A nanobody against bacterial ribosomal protein uS17

The binder covers a surface made mostly of β-strands on uS17, a protein of the bacterial small ribosomal subunit. Exposed valines give this face a nonpolar patch, bordered by threonines and charged side chains and adjoined by the chain's tail. Every structure and every effect on binding described here comes from prediction, with no laboratory measurement behind it.

The target sequence is: MAETTSSTADSTRARRKTRQGVVVSDKMDKTVTIALVRRYAHPVYGKQVTRTKKVKARNSEGEQAAKAGDTVRIMETRPLAKTVRWRVTAIVERAK

The starting nanobody is: EVQLVESGGGLVQAGGSLRLSCVASGITFGDGWLAWYRQPPGNERDWVATIVPDEGFYADSVKGRFTVSRDNAKNTLYLQMNSLEPEDTATYYCWDSSYRIWGQGTLVTVSS

A model of the two together, with the target as the first chain:
Amino acid sequence: MAETTSSTADSTRARRKTRQGVVVSDKMDKTVTIALVRRYAHPVYGKQVTRTKKVKARNSEGEQAAKAGDTVRIMETRPLAKTVRWRVTAIVERAK
Amino acid sequence: EVQLVESGGGLVQAGGSLRLSCVASGITFGDGWLAWYRQPPGNERDWVATIVPDEGFYADSVKGRFTVSRDNAKNTLYLQMNSLEPEDTATYYCWDSSYRIWGQGTLVTVSS
């Protein structure tokens, strides 16, 4: 089982989730690895806890393809491959 | 109001080291990610490194030679650059994901 999946069984019924993250690898064909920063309150202490999760997303084609270093918006999608559950929907910030 | 100011650039011999700093004013760096980019003379800006709360990521061209870090008490992002090569010559820019702002850059020149 992939230990870094972002979906939970009860969270996906009504709408697709969107997230914003940074592309940290673009070495795979049509697929990028995105780092997502997540924050939550510690269930006992109430203090904010910050964690990083890496997910794979299907990249855009052509000149709109995201590259390492880009800030992107991704949307949850049906599995496009065994480990690819997201799709890049916008490039929020390009390096160039 | 909100600014990022890079410093630490300069002229250095190949094989040398520099540490760049980026200080935020008007904001405190948040829990998002911070990044370094560089623009070689006459070329487009390239990604160098990104730091998230738990981890740093690097372009292949700098992996093993550069280290990104942050000091939250000083509201400062650092880039430690070792084993510098002439192709590392560029203006280095700091970027903050929360405000989506750039610094004005600090020039690094590596001579052989």

Residues are numbered sequentially along each chain, without an antibody numbering scheme. All mutations are in the binder, whose three variable loops are CDR1, CDR2 and CDR3. Each mutant is made from, and compared with, the best design so far.

1. How does Trp33Asn alter the way the binder recognises the target? Predicted recognition worsens sharply, and the mutation is dropped. In CDR1, Trp33 lies against the target's Gly21, Val22 and Thr71, whereas the mutant has no reliable placement. A small polar amide is probably a poor cover for this largely nonpolar spot.

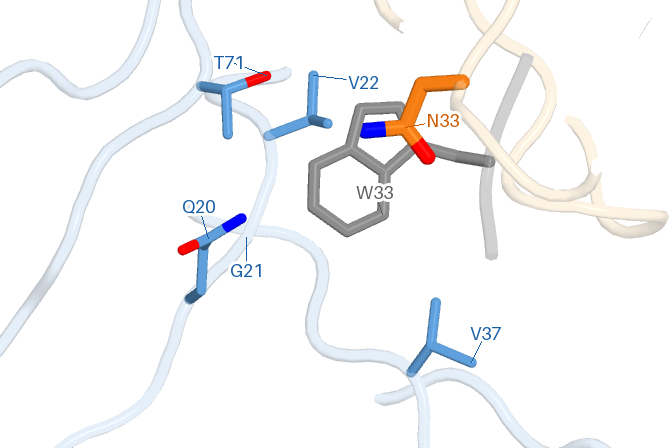
Trp33Asn near target Gly21, Val22 and Thr71, with the old side chain gray, the new one orange and target residues blue. Dashes in these pictures mark polar contacts in a single prediction; the text counts only contacts that most of the models share.

2. Does Phe57Val make the association less stable? Yes, it is predicted to be far less stable, so Phe57 stays. This CDR2 ring rests on the target's Val24, Ala35 and Lys54. With valine, the binding geometry becomes uncertain, perhaps because the shorter side chain cannot reach that patch as the binder currently sits.

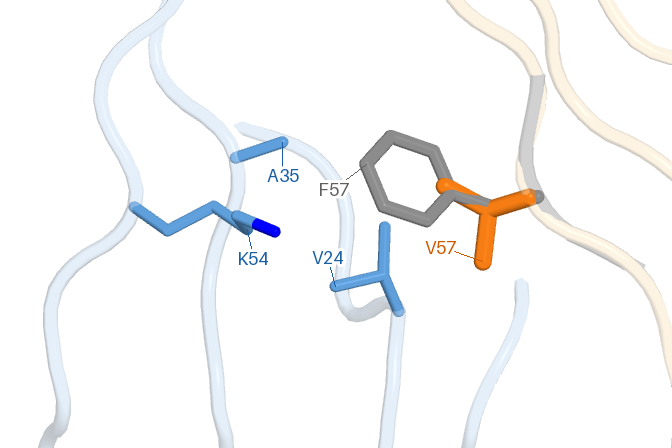
Phe57Val, overlaid on the earlier pose, with target Val24, Ala35 and Lys54.

3. Is the CDR3 combination Ser98Asp, Tyr99His and Arg100Leu an upgrade for binding? No, it is a predicted downgrade and is set aside. Asp98 makes a salt bridge to target Arg39 where serine had no lasting contact, and binder Trp33 gains a hydrogen bond to target Thr71. Position 99 stays unengaged, while Leu100 loses arginine's faint contact with target Val92 and Glu93. These contacts do not explain the decline.

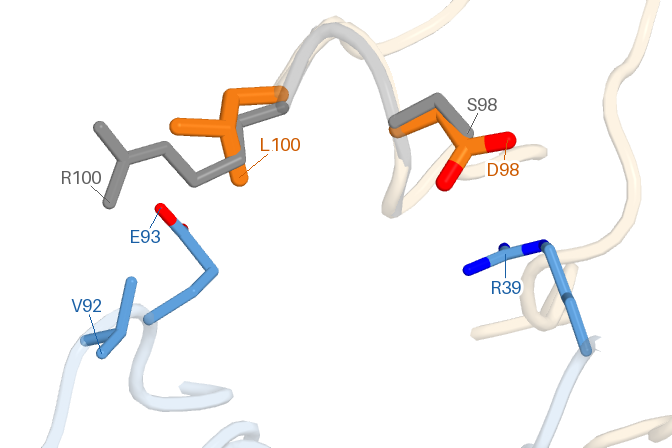
Arg100Leu and Ser98Asp with target Arg39, Val92 and Glu93.

4. How does Asp31Tyr compare with the best design so far in affinity? The predicted affinities match closely, and Asp31 is retained. Tyrosine still lies against target Arg39 but gives up this CDR1 position's salt bridge, and binder Asp54 no longer nestles against target Thr52. A ring beside arginine may compensate for the lost charge pair.

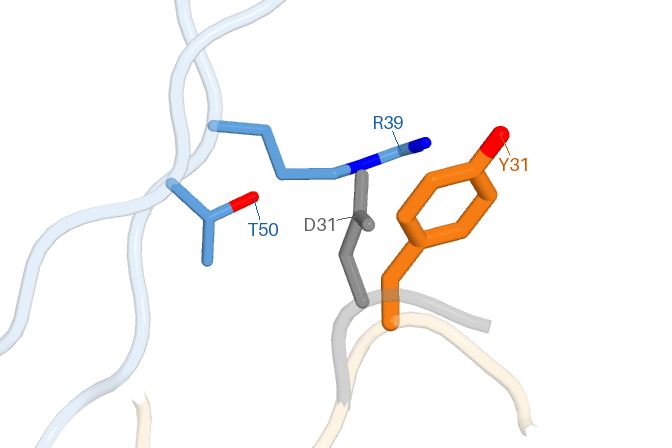
Asp31Tyr with target Arg39 and Thr50.

5. How does Phe57Gly stack up on binding? It is predicted to fall far behind and is discarded. Glycine leaves no side chain to meet the target's Val24, Ala35 and Lys54, and no dependable complex emerges. Lost nonpolar contact and a more flexible backbone could both contribute.

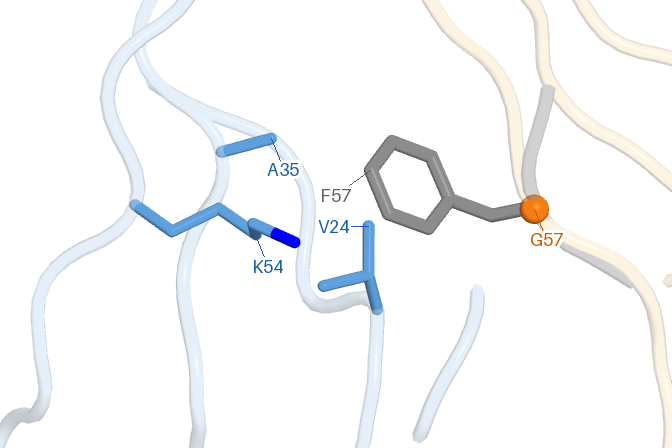
Phe57Gly, overlaid on the earlier pose, with target Val24, Ala35 and Lys54.

6. What do Val52Thr, Phe57Leu and Arg100Pro do to binding? They severely impair predicted binding, and none is kept. Binder Val52 in CDR2 touches target Val37 and Thr52, so threonine brings a hydroxyl to a partly nonpolar contact. Leucine replaces the ring over target Val24, and proline constrains CDR3. With the complex poorly defined, no single mutation can be blamed.

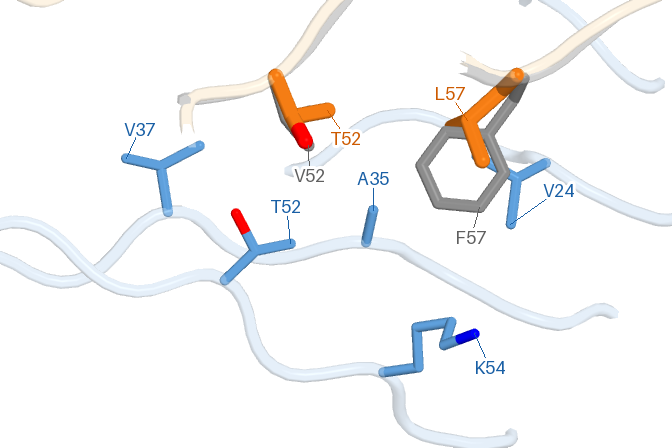
Phe57Leu and Val52Thr, overlaid on the earlier pose, with target Val24, Ala35, Val37, Thr52 and Lys54.

7. How do Asp31Lys, Val52Ser and Glu55Lys alter recognition? Modelled recognition becomes much worse, so the starting design remains. Binder Asp31 and Glu55 pair with target Arg39 and Lys54, and lysines would turn both attractions into repulsions. Serine also withdraws nonpolar bulk from target Val37. Any of these could explain why the mutant finds no convincing position.

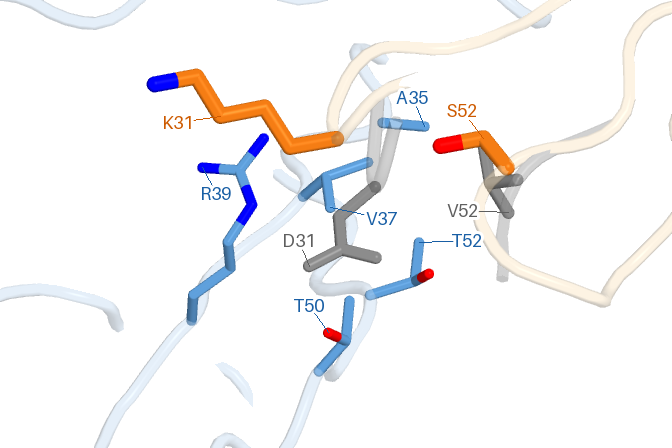
Val52Ser and Asp31Lys, overlaid on the earlier pose, with target Val37, Arg39 and Thr52.

8. Do Pro53Ala, Tyr99His and Arg100Leu make the association less stable? No, it is predicted to become more stable, and all three are carried forward. In CDR2, Pro53 touches target Val37 and Thr50, whereas Ala53 touches target Thr50 and Arg51. Binder Asp54 loses its hold on target Thr52, which now hydrogen-bonds to the backbone of binder Val52. Framework Arg45 gains a hydrogen bond to the backbone of target Ala95 and contact with Lys96. Since His99 and Leu100 make no lasting contacts, a CDR2 relieved of proline's constraint is the likelier cause, though Pro53Ala is not tested alone.

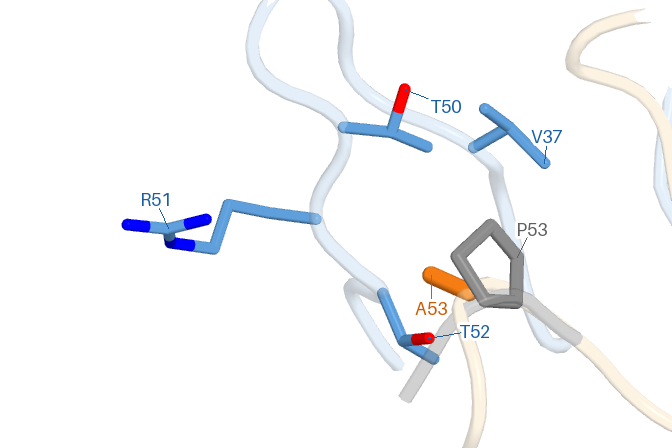
Pro53Ala with target Val37, Thr50, Arg51 and Thr52.

9. Is Phe57Val an upgrade in this new background? No, it is a steep predicted downgrade and is again rejected. The ring now touches target Thr52 as well as Val24, Ala35 and Lys54, and valine leaves the docking uncertain. This arrangement, with Trp33 still in the binder, seems to need the ring's reach.

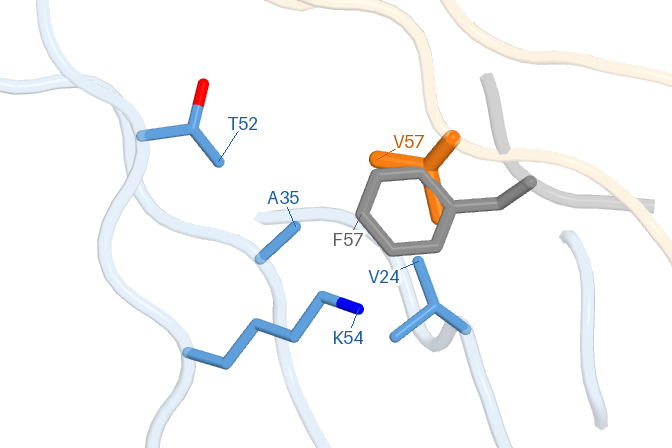
Phe57Val with target Val24, Ala35, Thr52 and Lys54.

10. How does the mutant with Trp33Leu, Ala53Asn and Leu100Lys compare in affinity? Its expected affinity falls far short, and it goes no further. Leucine shrinks the side chain covering target Gln20, Gly21, Val22 and Thr71. Asparagine adds polar bulk beside target Thr50 and Arg51, while lysine adds charge at an unengaged position. The resulting structure is too uncertain to separate their effects.

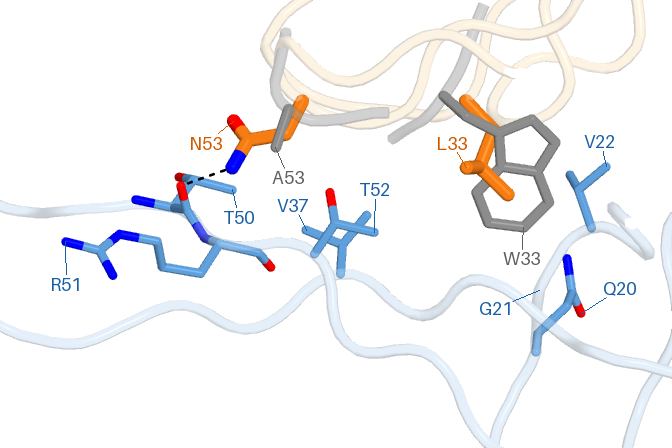
Trp33Leu and Ala53Asn with target Gln20, Gly21, Val22, Thr50 and Arg51.

11. How does Thr50Val stack up against the best design so far? It comes out ahead in predicted binding and is adopted. This CDR2 position touches target Val22 before and after, but a methyl replaces the hydroxyl, which plausibly suits a nonpolar partner. Other contacts appear too: binder Tyr37 with target Gly69, binder Trp47 with target Val24, and binder Val52 with target Ala35.

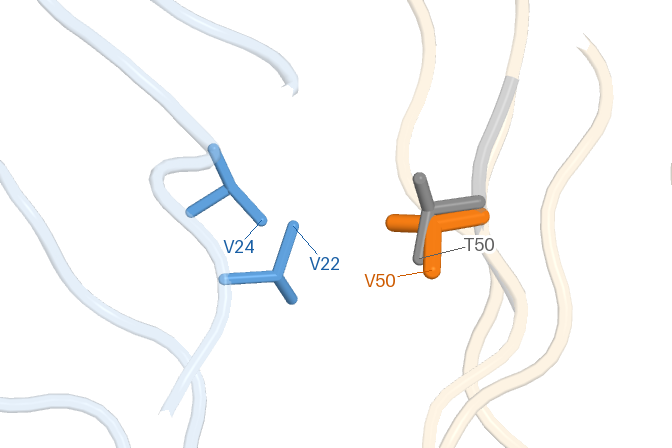
Thr50Val with target Val22 and Val24.

12. What do Trp33Leu, Val50Thr and Phe57Val do to binding? They enhance predicted binding, and this becomes the best design so far. Leu33 keeps target Gly21 and Val22 but releases Gln20 and Thr71. The restored binder Thr50 still touches target Val22, and Val57 covers target Val22 and Val24, leaving Ala35, Thr52 and Lys54. The framework contacts shift as well. Binder Tyr37 moves its hydrogen bond from the backbone of target Gly69 to that of Arg94, binder Arg45 forms a salt bridge with target Glu93, and binder Trp47 bonds backbone to backbone with target Ala95. Binder Glu44 loses contact with target Lys96. Only Leu33 distinguishes this design from mutant 9, so the effect of Val57 depends on position 33. Shrinking both side chains may let the binder settle differently.

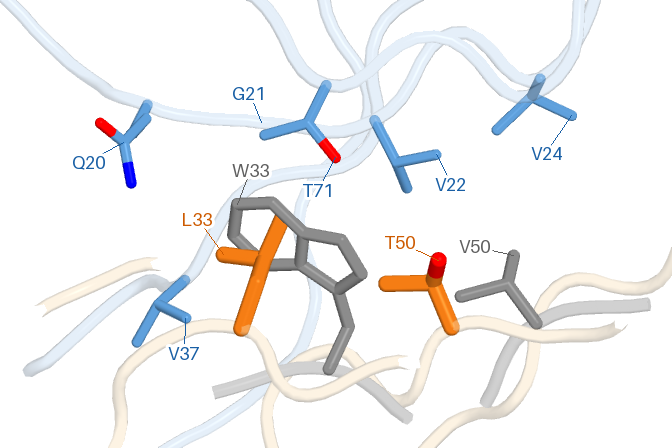
Trp33Leu and Val50Thr with target Gln20, Gly21, Val22, Val24 and Thr71.

13. How do Leu33Ser, Glu55Asp and Val57Ile alter recognition? Predicted recognition deteriorates greatly, and all are dropped. Serine strips nonpolar cover from target Gly21 and Val22, aspartate shortens the acid reaching target Lys54, and isoleucine adds bulk over target Val22 and Val24. No trustworthy arrangement results. Mutant 1 makes the polar residue at 33 a suspect, but the cause is not isolated.

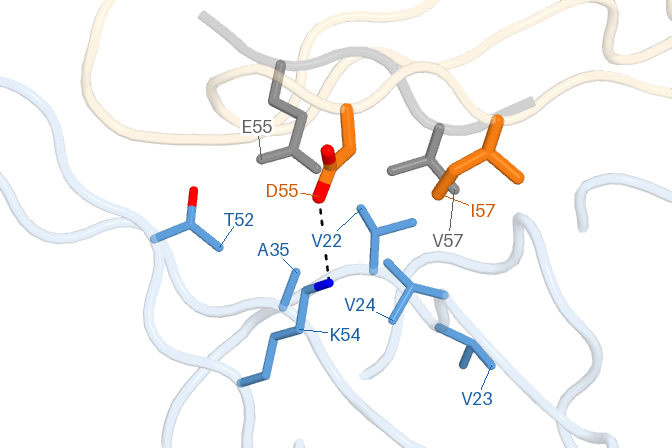
Val57Ile and Glu55Asp with target Val22, Val24, Thr52 and Lys54.

14. Do Thr50Ser, Val52Ile and Ser97Leu make the association less stable? Yes, computed stability drops sharply, and they are not retained. Serine removes a methyl beside target Val22. Isoleucine may crowd the site that binder Val52 fills against target Ala35, Leu36, Val37 and Thr52. In CDR3, leucine cannot reproduce Ser97's hydrogen bond to target Gln20. Without a well-defined complex, their individual roles remain unclear.

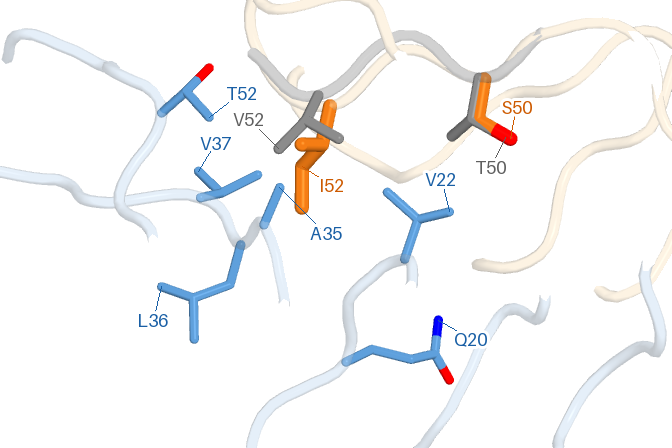
Val52Ile and Thr50Ser, overlaid on the earlier pose, with target Val22, Ala35, Leu36, Val37 and Thr52.

15. Is Ala53Ser an upgrade for binding? No, it is a large predicted downgrade, so alanine stays. Ala53 sits against target Thr50 and Arg51, and adding just a hydroxyl leaves the binder without a reliable placement. That group may be buried without a partner or may disturb the loop, though the contacts cannot settle this.

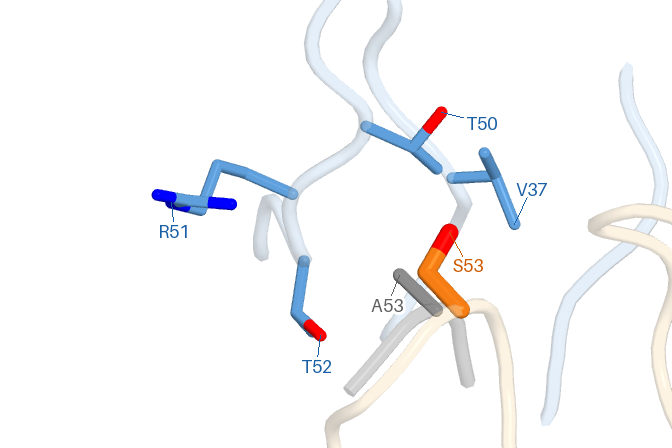
Ala53Ser, overlaid on the earlier pose, with target Thr50, Arg51 and Thr52.

16. How does the mutant with Ala53Ser, Val57Tyr and Ser98Asp compare in affinity? It is predicted to fall far short and is set aside. Tyrosine puts a large ring over target Val22 and Val24, and aspartate adds charge where Ser98 only grazes target Gln20. The docking is again uncertain. Ala53Ser does comparable harm alone, so little can be learned about the other two.

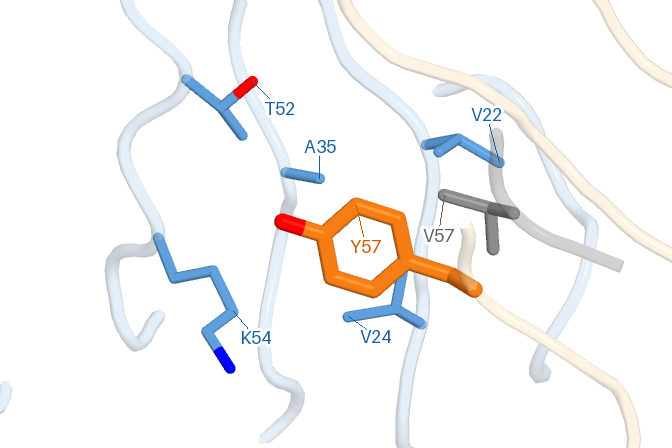
Val57Tyr with target Val22, Val24, Ala35, Thr52 and Lys54.

17. How do Asp31Gly, Leu33Gly and Ser97Gly stack up on binding? The mutant lands far behind in the predictions and is discarded. The glycines remove Asp31's contacts with target Arg39 and Thr50, Leu33's cover of target Gly21 and Val22, and Ser97's hydrogen bond to target Gln20. These losses, along with looser loops, probably explain why no credible complex forms.

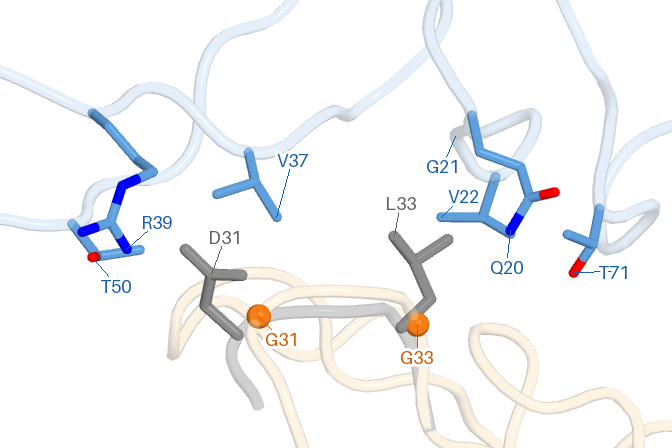
Asp31Gly and Leu33Gly, overlaid on the earlier pose, with target Gly21, Val22, Arg39 and Thr50.

Mutant 12 is the best overall, predicted to bind far better than the start and modelled with a confident interface. It carries Trp33Leu, Pro53Ala, Phe57Val, Tyr99His and Arg100Leu.

Its sequence is: EVQLVESGGGLVQAGGSLRLSCVASGITFGDGLLAWYRQPPGNERDWVATIVADEGVYADSVKGRFTVSRDNAKNTLYLQMNSLEPEDTATYYCWDSSHLIWGQGTLVTVSS

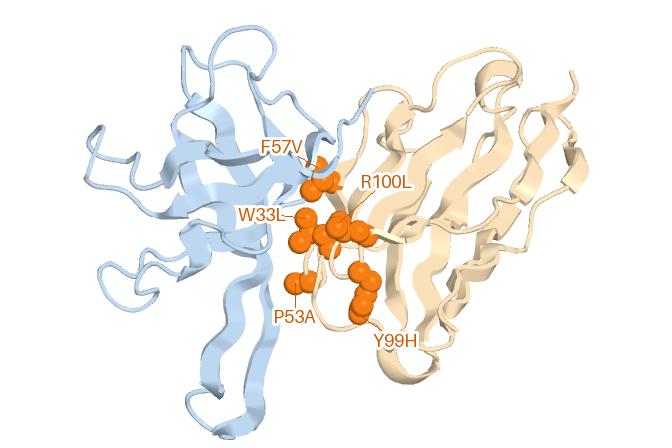
The final complex, with the target pale blue, the binder pale orange and side chains that differ from the start as orange spheres.

What does this target want from a binder? The predictions favor nonpolar cover for its Gly21, Val22 and Val24, with binder positions 33 and 57 chosen together. Leucine with valine does best, tryptophan with phenylalanine is workable, and tryptophan with valine fares badly. Binder position 50 accepts threonine, and valine helps beside the two aromatic residues. The favored CDR2 has Val52 against the target strand from Ala35 to Val37, a backbone hydrogen bond to target Thr52, and alanine at 53.

Around this core, binder Asp31 and Glu55 meet target Arg39 and Lys54, although tyrosine serves about equally at 31 in the starting design. Binder Ser97 hydrogen-bonds to target Gln20, while binder Tyr37, Arg45, Asp46, Trp47, Trp95 and Trp102 hold the target's tail from Val92 to Lys96 through packing, hydrogen bonds and salt bridges. The predictions argue against small polar residues at binder position 33 and serine at 53. On the weaker evidence of combined mutations, they also discourage replacing binder Val52 or placing positive charges opposite the target's Arg39 and Lys54.